A tryptophan on a loop is the most distinctive residue of this site on a DUF1311 domain-containing protein from Alphaproteobacteria. Nearby helices offer hydrophobic side chains and several acidic ones. All structures and outcomes described here are model predictions, and none comes from an experiment.

Target sequence: MLLPRVLAAGAPVWNCADPQVQQEIHRADKALNAQWKLASEEMKRRDERDGKPMDGRSGHMATPLAAQRAWLKLRDAHCQLDGYLFRAGSMEPLIVATCRTSLTEARTKQLQDLIEQQ

Starting binder, a 66-residue minibinder: EEITEEEFKKLIKEAKNHPTYYRALIFMWNFYKDSYEKLDPEDREEFQKQFKKFQKIIKKLEKKEK

Structure prediction before any mutation:
């Protein structure tokens, strides 16, 4: 959620309430979700091709899902840390937002690379 | 002191390898070009304070990585 623009409070209006900041987050989230779908479908295809693992593990799909869930928690925590560098000023919400966009884009690239490697 | 366009562009270039800060600086740049001259003195001073903070942070980050 973007912070509302505070015109009456005299605060500067460069900020995460800028619609373009929100649009970049949304585009990055949408791209990640699309790439996650591709990665999930590829892992399902590998499970179908390879059958049940001989070692009793749950196959290709379980580990990527656990990693994605852990990554999401790490993203949010790390971006709070980055924003903290700007505490006591008006830029903290913007840094949190641009951090989220940047890490989300990097993760999308990682997922793309994962299914393209042999 | 007043922030020049050249100072801003230099800082953006220095931030190129730090996507979080690069993105934030692009938003600040767009605001600077459109609105900085219209700011009250107090708001202008706050903007200058934040710009200096970016300069300090970027300089530290570049020093650590290079």
């Amino acid at each position: 959620m973007l912070l509302p623009r505070v015109l009456a409070a005299g605060a500067p209006v460069w900020n995460c309430a800028d619609p373009q900041v929100q649009q970049e987050i949304h585009r990055a989230d949408k791209a990640l979700n699309a790439q996650w779908k591709l990665a999930s479908e590829e892992m399902k295809r590998r499970d179908e091709r390879d059958g049940k693992p001989m070692d009793g593990r749950s196959g290709h799909m379980a580990t990527p899902l656990a990693a994605q869930r852990a990554w999401l928690k790490l993203r949010d925590a790390h971006c709070q840390l980055d924003g903290y560098l700007f505490r006591a000023g008006s830029m903290e919400p913007l840094i949190v937002a641009t951090c989220r966009t940047s890490l989300t884009e990097a993760r999308t690239k990682q997922l793309q690379d994962l299914i393209e490697q042999q | 002191e007043e922030i020049t366009e050249e100072e801003f562009k230099k800082l953006i270039k220095e931030a190129k390898n730090h996507p979080t800060y690069y993105r934030a600086l692009i938003f600040m740049w767009n605001f600077y070009k459109d609105s900085y001259e219209k700011l009250d003195p107090e708001d202008r001073e706050e903007f200058q304070k934040q710009f200096k903070k970016f300069q300090k942070i970027i300089k530290k980050l570049e020093k650590k990585e290079k």

The binder meets the target through its second and third helices. Each candidate is made from, and compared with, the best design so far, called the reference. Swaps are always in the binder, and target residues are labelled as such.

## Candidate 1: positions 27, 30 and 46

With F27E/N30D/E46A, computed binding goes down. On helix 2, F27 rests against target Q20, V21, E24, L94 and T98, while N30 has no stable partner; E46 on helix 3 only grazes the target. The candidate has no reliable placement, but putting an acid beside target E24 in place of a well-packed ring is a plausible cause.

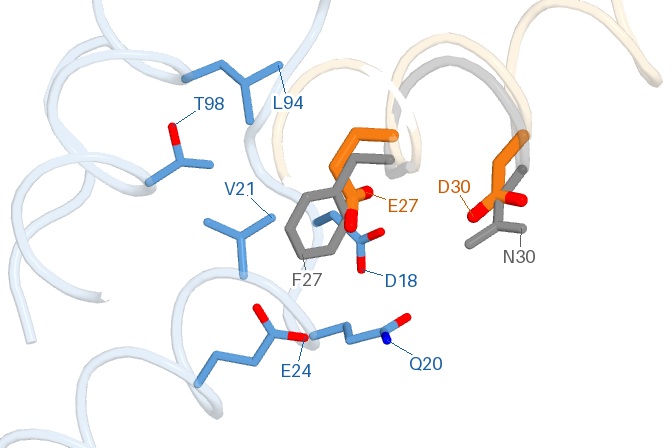
F27E and N30D near target D18, Q20, V21, E24, L94 and T98, with old side chains gray, new ones orange and target residues blue. The close-ups each come from a single predicted structure, whose polar contacts are dashed; the text counts only contacts that most of the models share.

## Candidate 2: positions 20, 50 and 57

T20F/Q50R/I57M is predicted to diminish binding sharply. T20 on helix 2 makes backbone hydrogen bonds with target T98 and S102. On helix 3, Q50 touches target G89 and M91, and I57 touches target F86. The new residues may be too bulky, though the model cannot place this candidate with confidence.

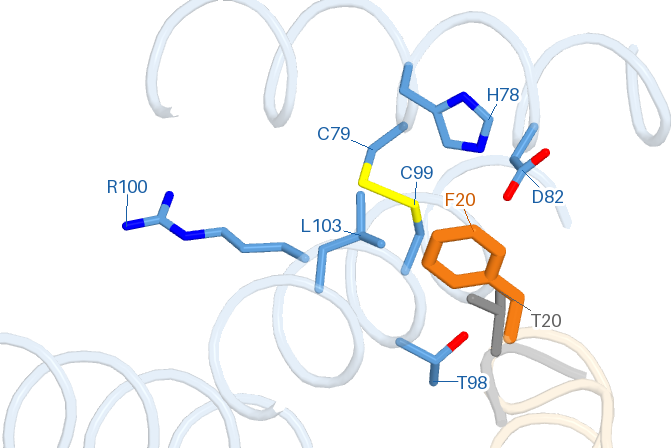
T20F, overlaid on the reference pose, near target H78, D82, T98 and C99.

## Candidate 3: positions 20 and 50

Computed binding goes down with T20Y/Q50D. Y20 hydrogen-bonds to target H78 and D82 but loses the backbone bond to target S102. D50 gives up target G89 and hydrogen-bonds to target W14. These contacts do not clearly explain the decline.

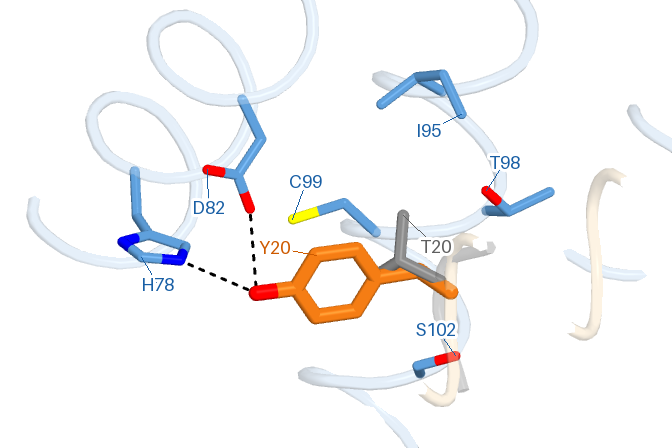
T20Y beside target H78, D82, T98, C99 and S102.

## Candidate 4: positions 18, 27 and 41

H18F/F27K/P41E sends computed binding far down. Neither loop residue H18 nor P41 on helix 3 holds a steady contact, so suspicion falls on replacing the F27 ring with a charge. No dependable pose emerges to confirm this.

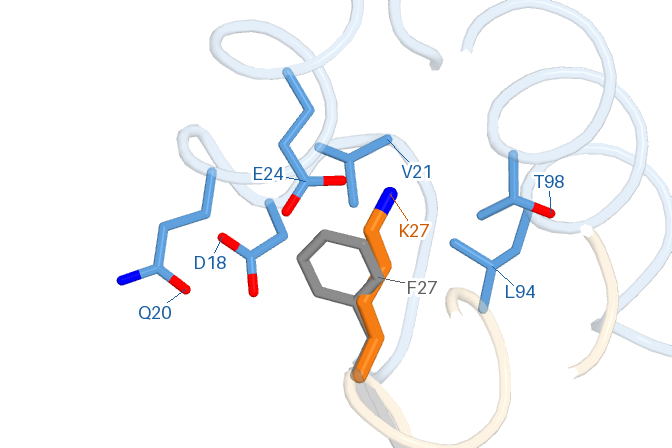
F27K, overlaid on the reference pose, near target Q20, V21, E24, L94 and T98.

## Candidate 5: positions 23 and 57

The pair R23S/I57H is predicted to diminish binding. R23 on helix 2 forms salt bridges with target E24 and E105 and hydrogen-bonds to target S102. Serine, short and uncharged, touches only target T98. Since H57 still meets target F86, the lost charge pairing is the likelier cause.

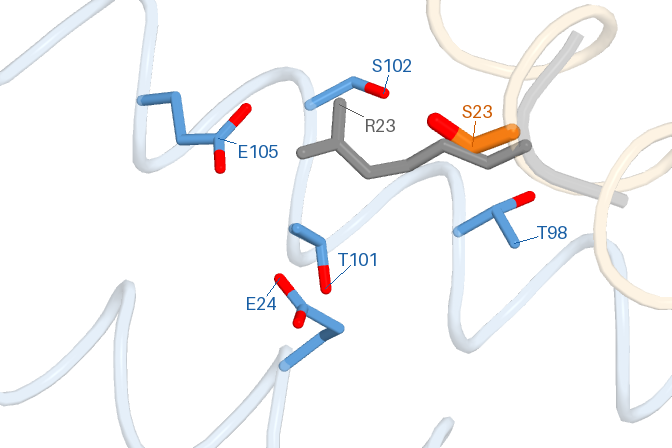
R23S facing target E24, T98, S102 and E105.

## Candidate 6: positions 30, 43 and 57

With N30K/D43E/I57V, computed binding goes up. K30 forms a salt bridge with target D18, where asparagine had no stable partner, and F27 now touches D18 too. E43 on helix 3 brushes target P12, and V57 retains the contact with target F86. The salt bridge may explain the gain, but it is not tested alone. All three swaps enter the reference.

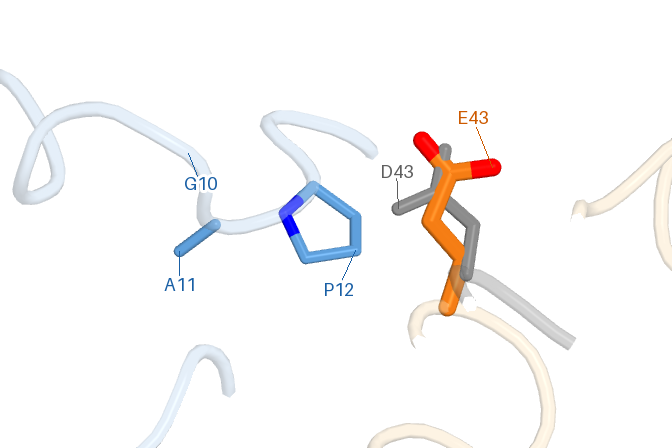
D43E near target G10, A11 and P12.

## Candidate 7: positions 31, 46 and 50

F31V/E46S/Q50F makes computed binding go down. In the current reference, E46 touches target P12 and hydrogen-bonds to target S90, which the shorter serine scarcely reaches. V31 on helix 2 still meets target W14, and F50 still meets target M91. F27 also loses target Q20, E24 and T98, so the cost may be shared between both helices.

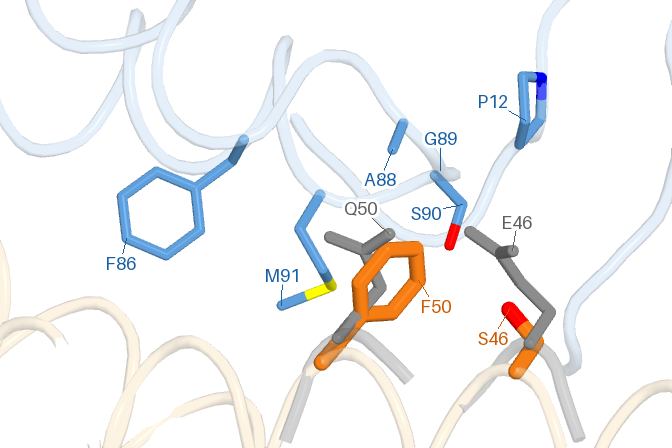
Q50F and E46S near target P12, G89, S90 and M91.

## Candidate 8: positions 20, 23 and 54

A steep fall in computed binding follows T20L/R23H/F54V. Histidine lacks the reach and dependable charge that let R23 pair with target E24 and E105. Valine is much smaller than F54, which lies on helix 3 against target F86, M91 and I95. With T20 also replaced and the pose uncertain, no single swap can be blamed.

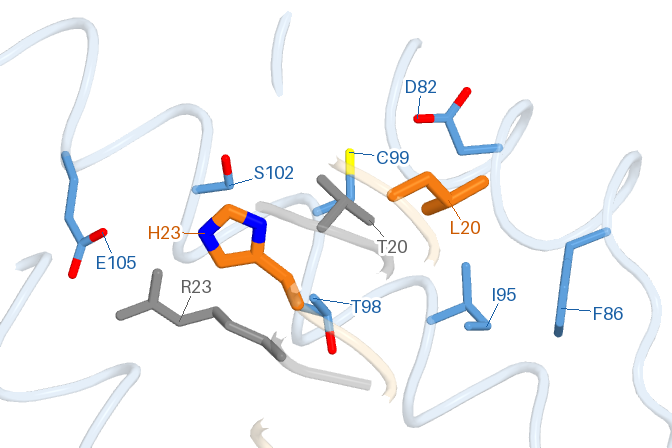
R23H and T20L near target T98, C99, S102 and E105.

## Candidate 9: positions 20, 23 and 28

T20P/R23Q/M28L is predicted to diminish binding greatly. Q23 hydrogen-bonds to target S102 and E105 but cannot form salt bridges, and P20 loses the backbone bond to target S102. L28 on helix 2 adds target L94 to methionine's partners, target W14 and M91. The bridge from K30 to target D18 also disappears, so lost charge pairing probably outweighs the added packing.

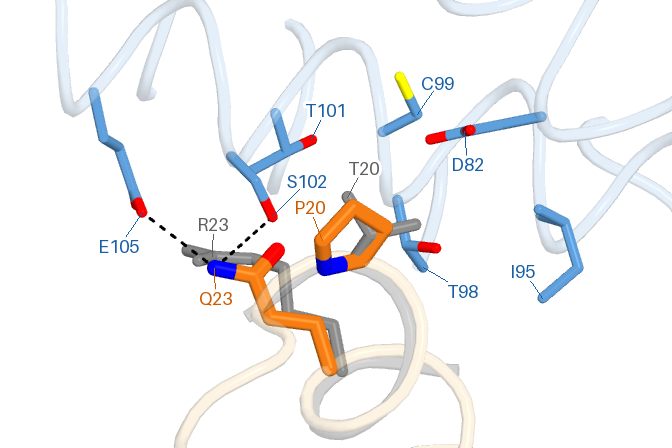
R23Q and T20P beside target T98, C99, S102 and E105.

## Candidate 10: positions 27, 30 and 46

Computed binding goes down for F27L/K30E/E46R. Leucine only skims the surface that F27 covers. E30 forfeits the salt bridge to target D18, and R46 trades hydrogen bonds with target S90 for a position near the like-charged target R5. Each swap could contribute.

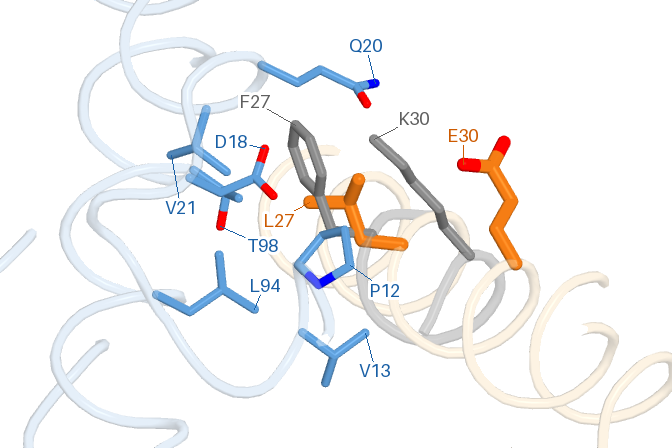
F27L and K30E near target D18, Q20, V21 and L94.

## Candidate 11: positions 27 and 50

F27I/Q50W leaves computed binding essentially unchanged. I27 keeps target Q20, V21 and L94 but loses target D18, E24 and T98. W50 spreads beyond target M91 onto W14, F86 and G89, perhaps offsetting that loss. Neither swap is kept.

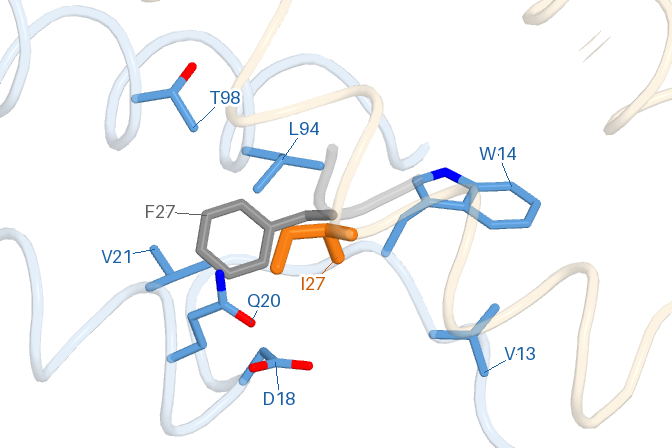
F27I near target Q20, V21, L94 and T98.

## Candidate 12: positions 24 and 27

With A24P/F27Y, computed binding goes down steeply. A24 on helix 2 sits against target L94; proline also touches target I95 and T98, and Y27 hydrogen-bonds to target E24. However, T20 loses its backbone bond to target T98, and Y21 leaves target I95. Proline may distort the helix that carries them.

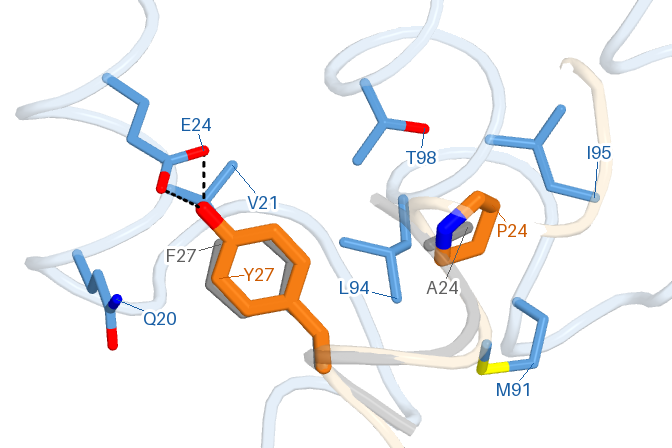
F27Y and A24P near target E24, L94, I95 and T98.

## Candidate 13: positions 24 and 31

A24Y/F31I is predicted to diminish binding severely. Tyrosine may not fit where alanine meets target L94, and isoleucine removes the ring lying against target W14. The model finds no convincing pose, so crowding remains an inference.

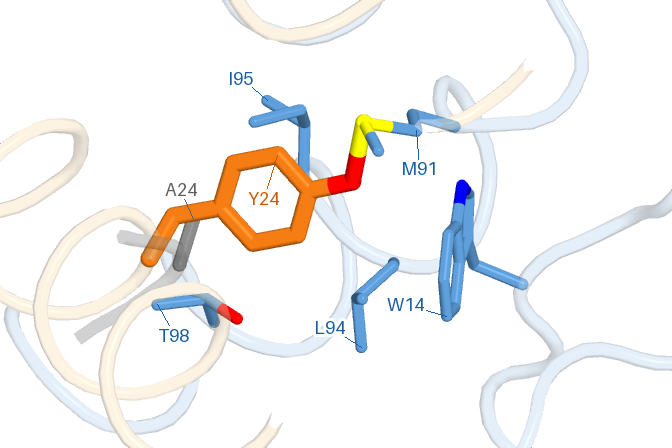
A24Y near target W14, M91, L94, I95 and T98.

## Candidate 14: positions 21 and 31

Y21F/F31D is predicted to boost binding. F21 on helix 2 keeps tyrosine's contacts with target F86 and I95 and adds target L85, which V57 now reaches too. Dropping the hydroxyl may suit this hydrophobic patch. D31 still touches target W14, so an aromatic ring appears unnecessary there. Both swaps are carried forward.

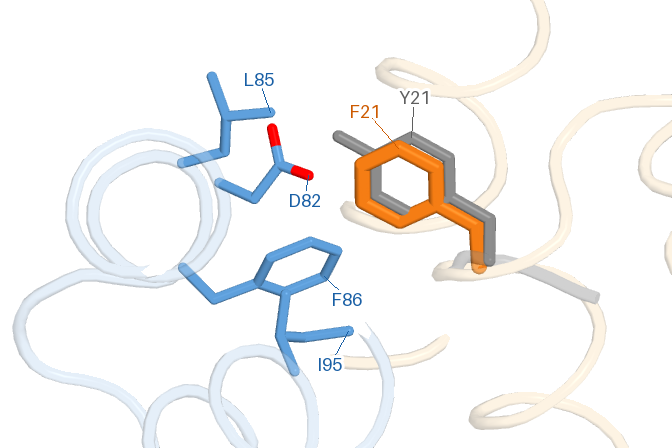
Y21F beside target D82, L85, F86 and I95.

## Candidate 15: positions 17, 46 and 54

Computed binding goes up with N17A/E46D/F54L. Position 17, in a loop, has no steady contact before or after. D46 leaves target S90 to touch target V13 and hydrogen-bond to the backbone of target W14. D31 gains a hydrogen bond to the same tryptophan, and E42 reaches target P12.

L54 keeps only target F86, and F21 loses target L85, so a better hold on the tryptophan loop plausibly outweighs the reduced packing. All three swaps join the reference.

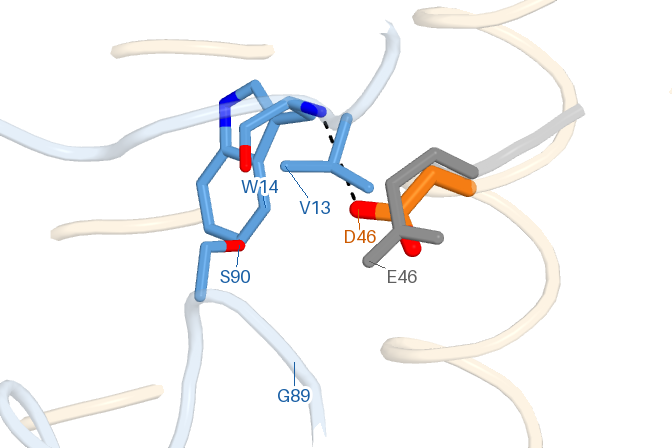
E46D near target V13, W14, G89 and S90.

## Candidate 16: positions 35, 48 and 58

For S35N/Q48N/I58V, computed binding goes down. Position 35 on helix 2 and positions 48 and 58 on helix 3 make no stable target contact in either design. Yet D46 loses target V13 and W14, and E42 loses target P12. This suggests an indirect shift of helix 3, whose cause the contacts do not reveal.

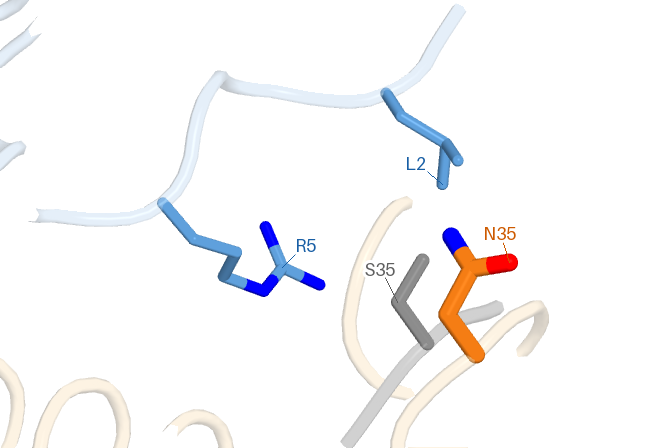
S35N near target L2 and R5.

## The resulting design

Candidate 15 is the best overall, with a confidently modelled interface and predicted binding far above that of the start. It carries N17A/Y21F/N30K/F31D/D43E/E46D/F54L/I57V.

Final binder: EEITEEEFKKLIKEAKAHPTFYRALIFMWKDYKDSYEKLDPEEREDFQKQFKKLQKVIKKLEKKEK

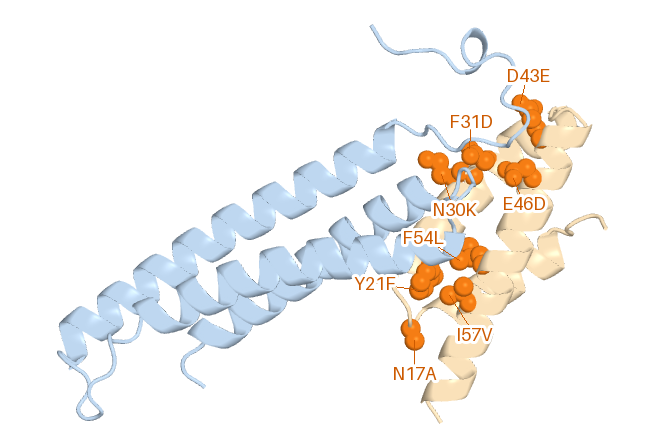
The final complex, with the target pale blue, the binder pale orange and the side chains that differ from the start as orange spheres.

Because the swaps come in groups, the preference at any one position is an inference. On binder helix 2, the predictions favor positive charges facing the target's acids: R23 for E24 and E105, and K30 for D18. They favor threonine at 20 beside target T98 and S102, a small alanine at 24 against target L94, and phenylalanine at 21 against target F86 and I95. Phenylalanine also suits 27, over target V21 and L94, although isoleucine is tolerated there alongside W50.

Around target W14, the predictions favor hydrogen-bonding aspartates at binder positions 31 and 46, with M28, F47 and Q50 supplying packing. Modest hydrophobic side chains, L54 and V57, suffice against target F86. The changes to avoid are those that accompany predicted losses: bulky residues or proline at 20 and 24, a charge at 27, removal of the positive charge at 23, an acid at 30 and arginine at 46.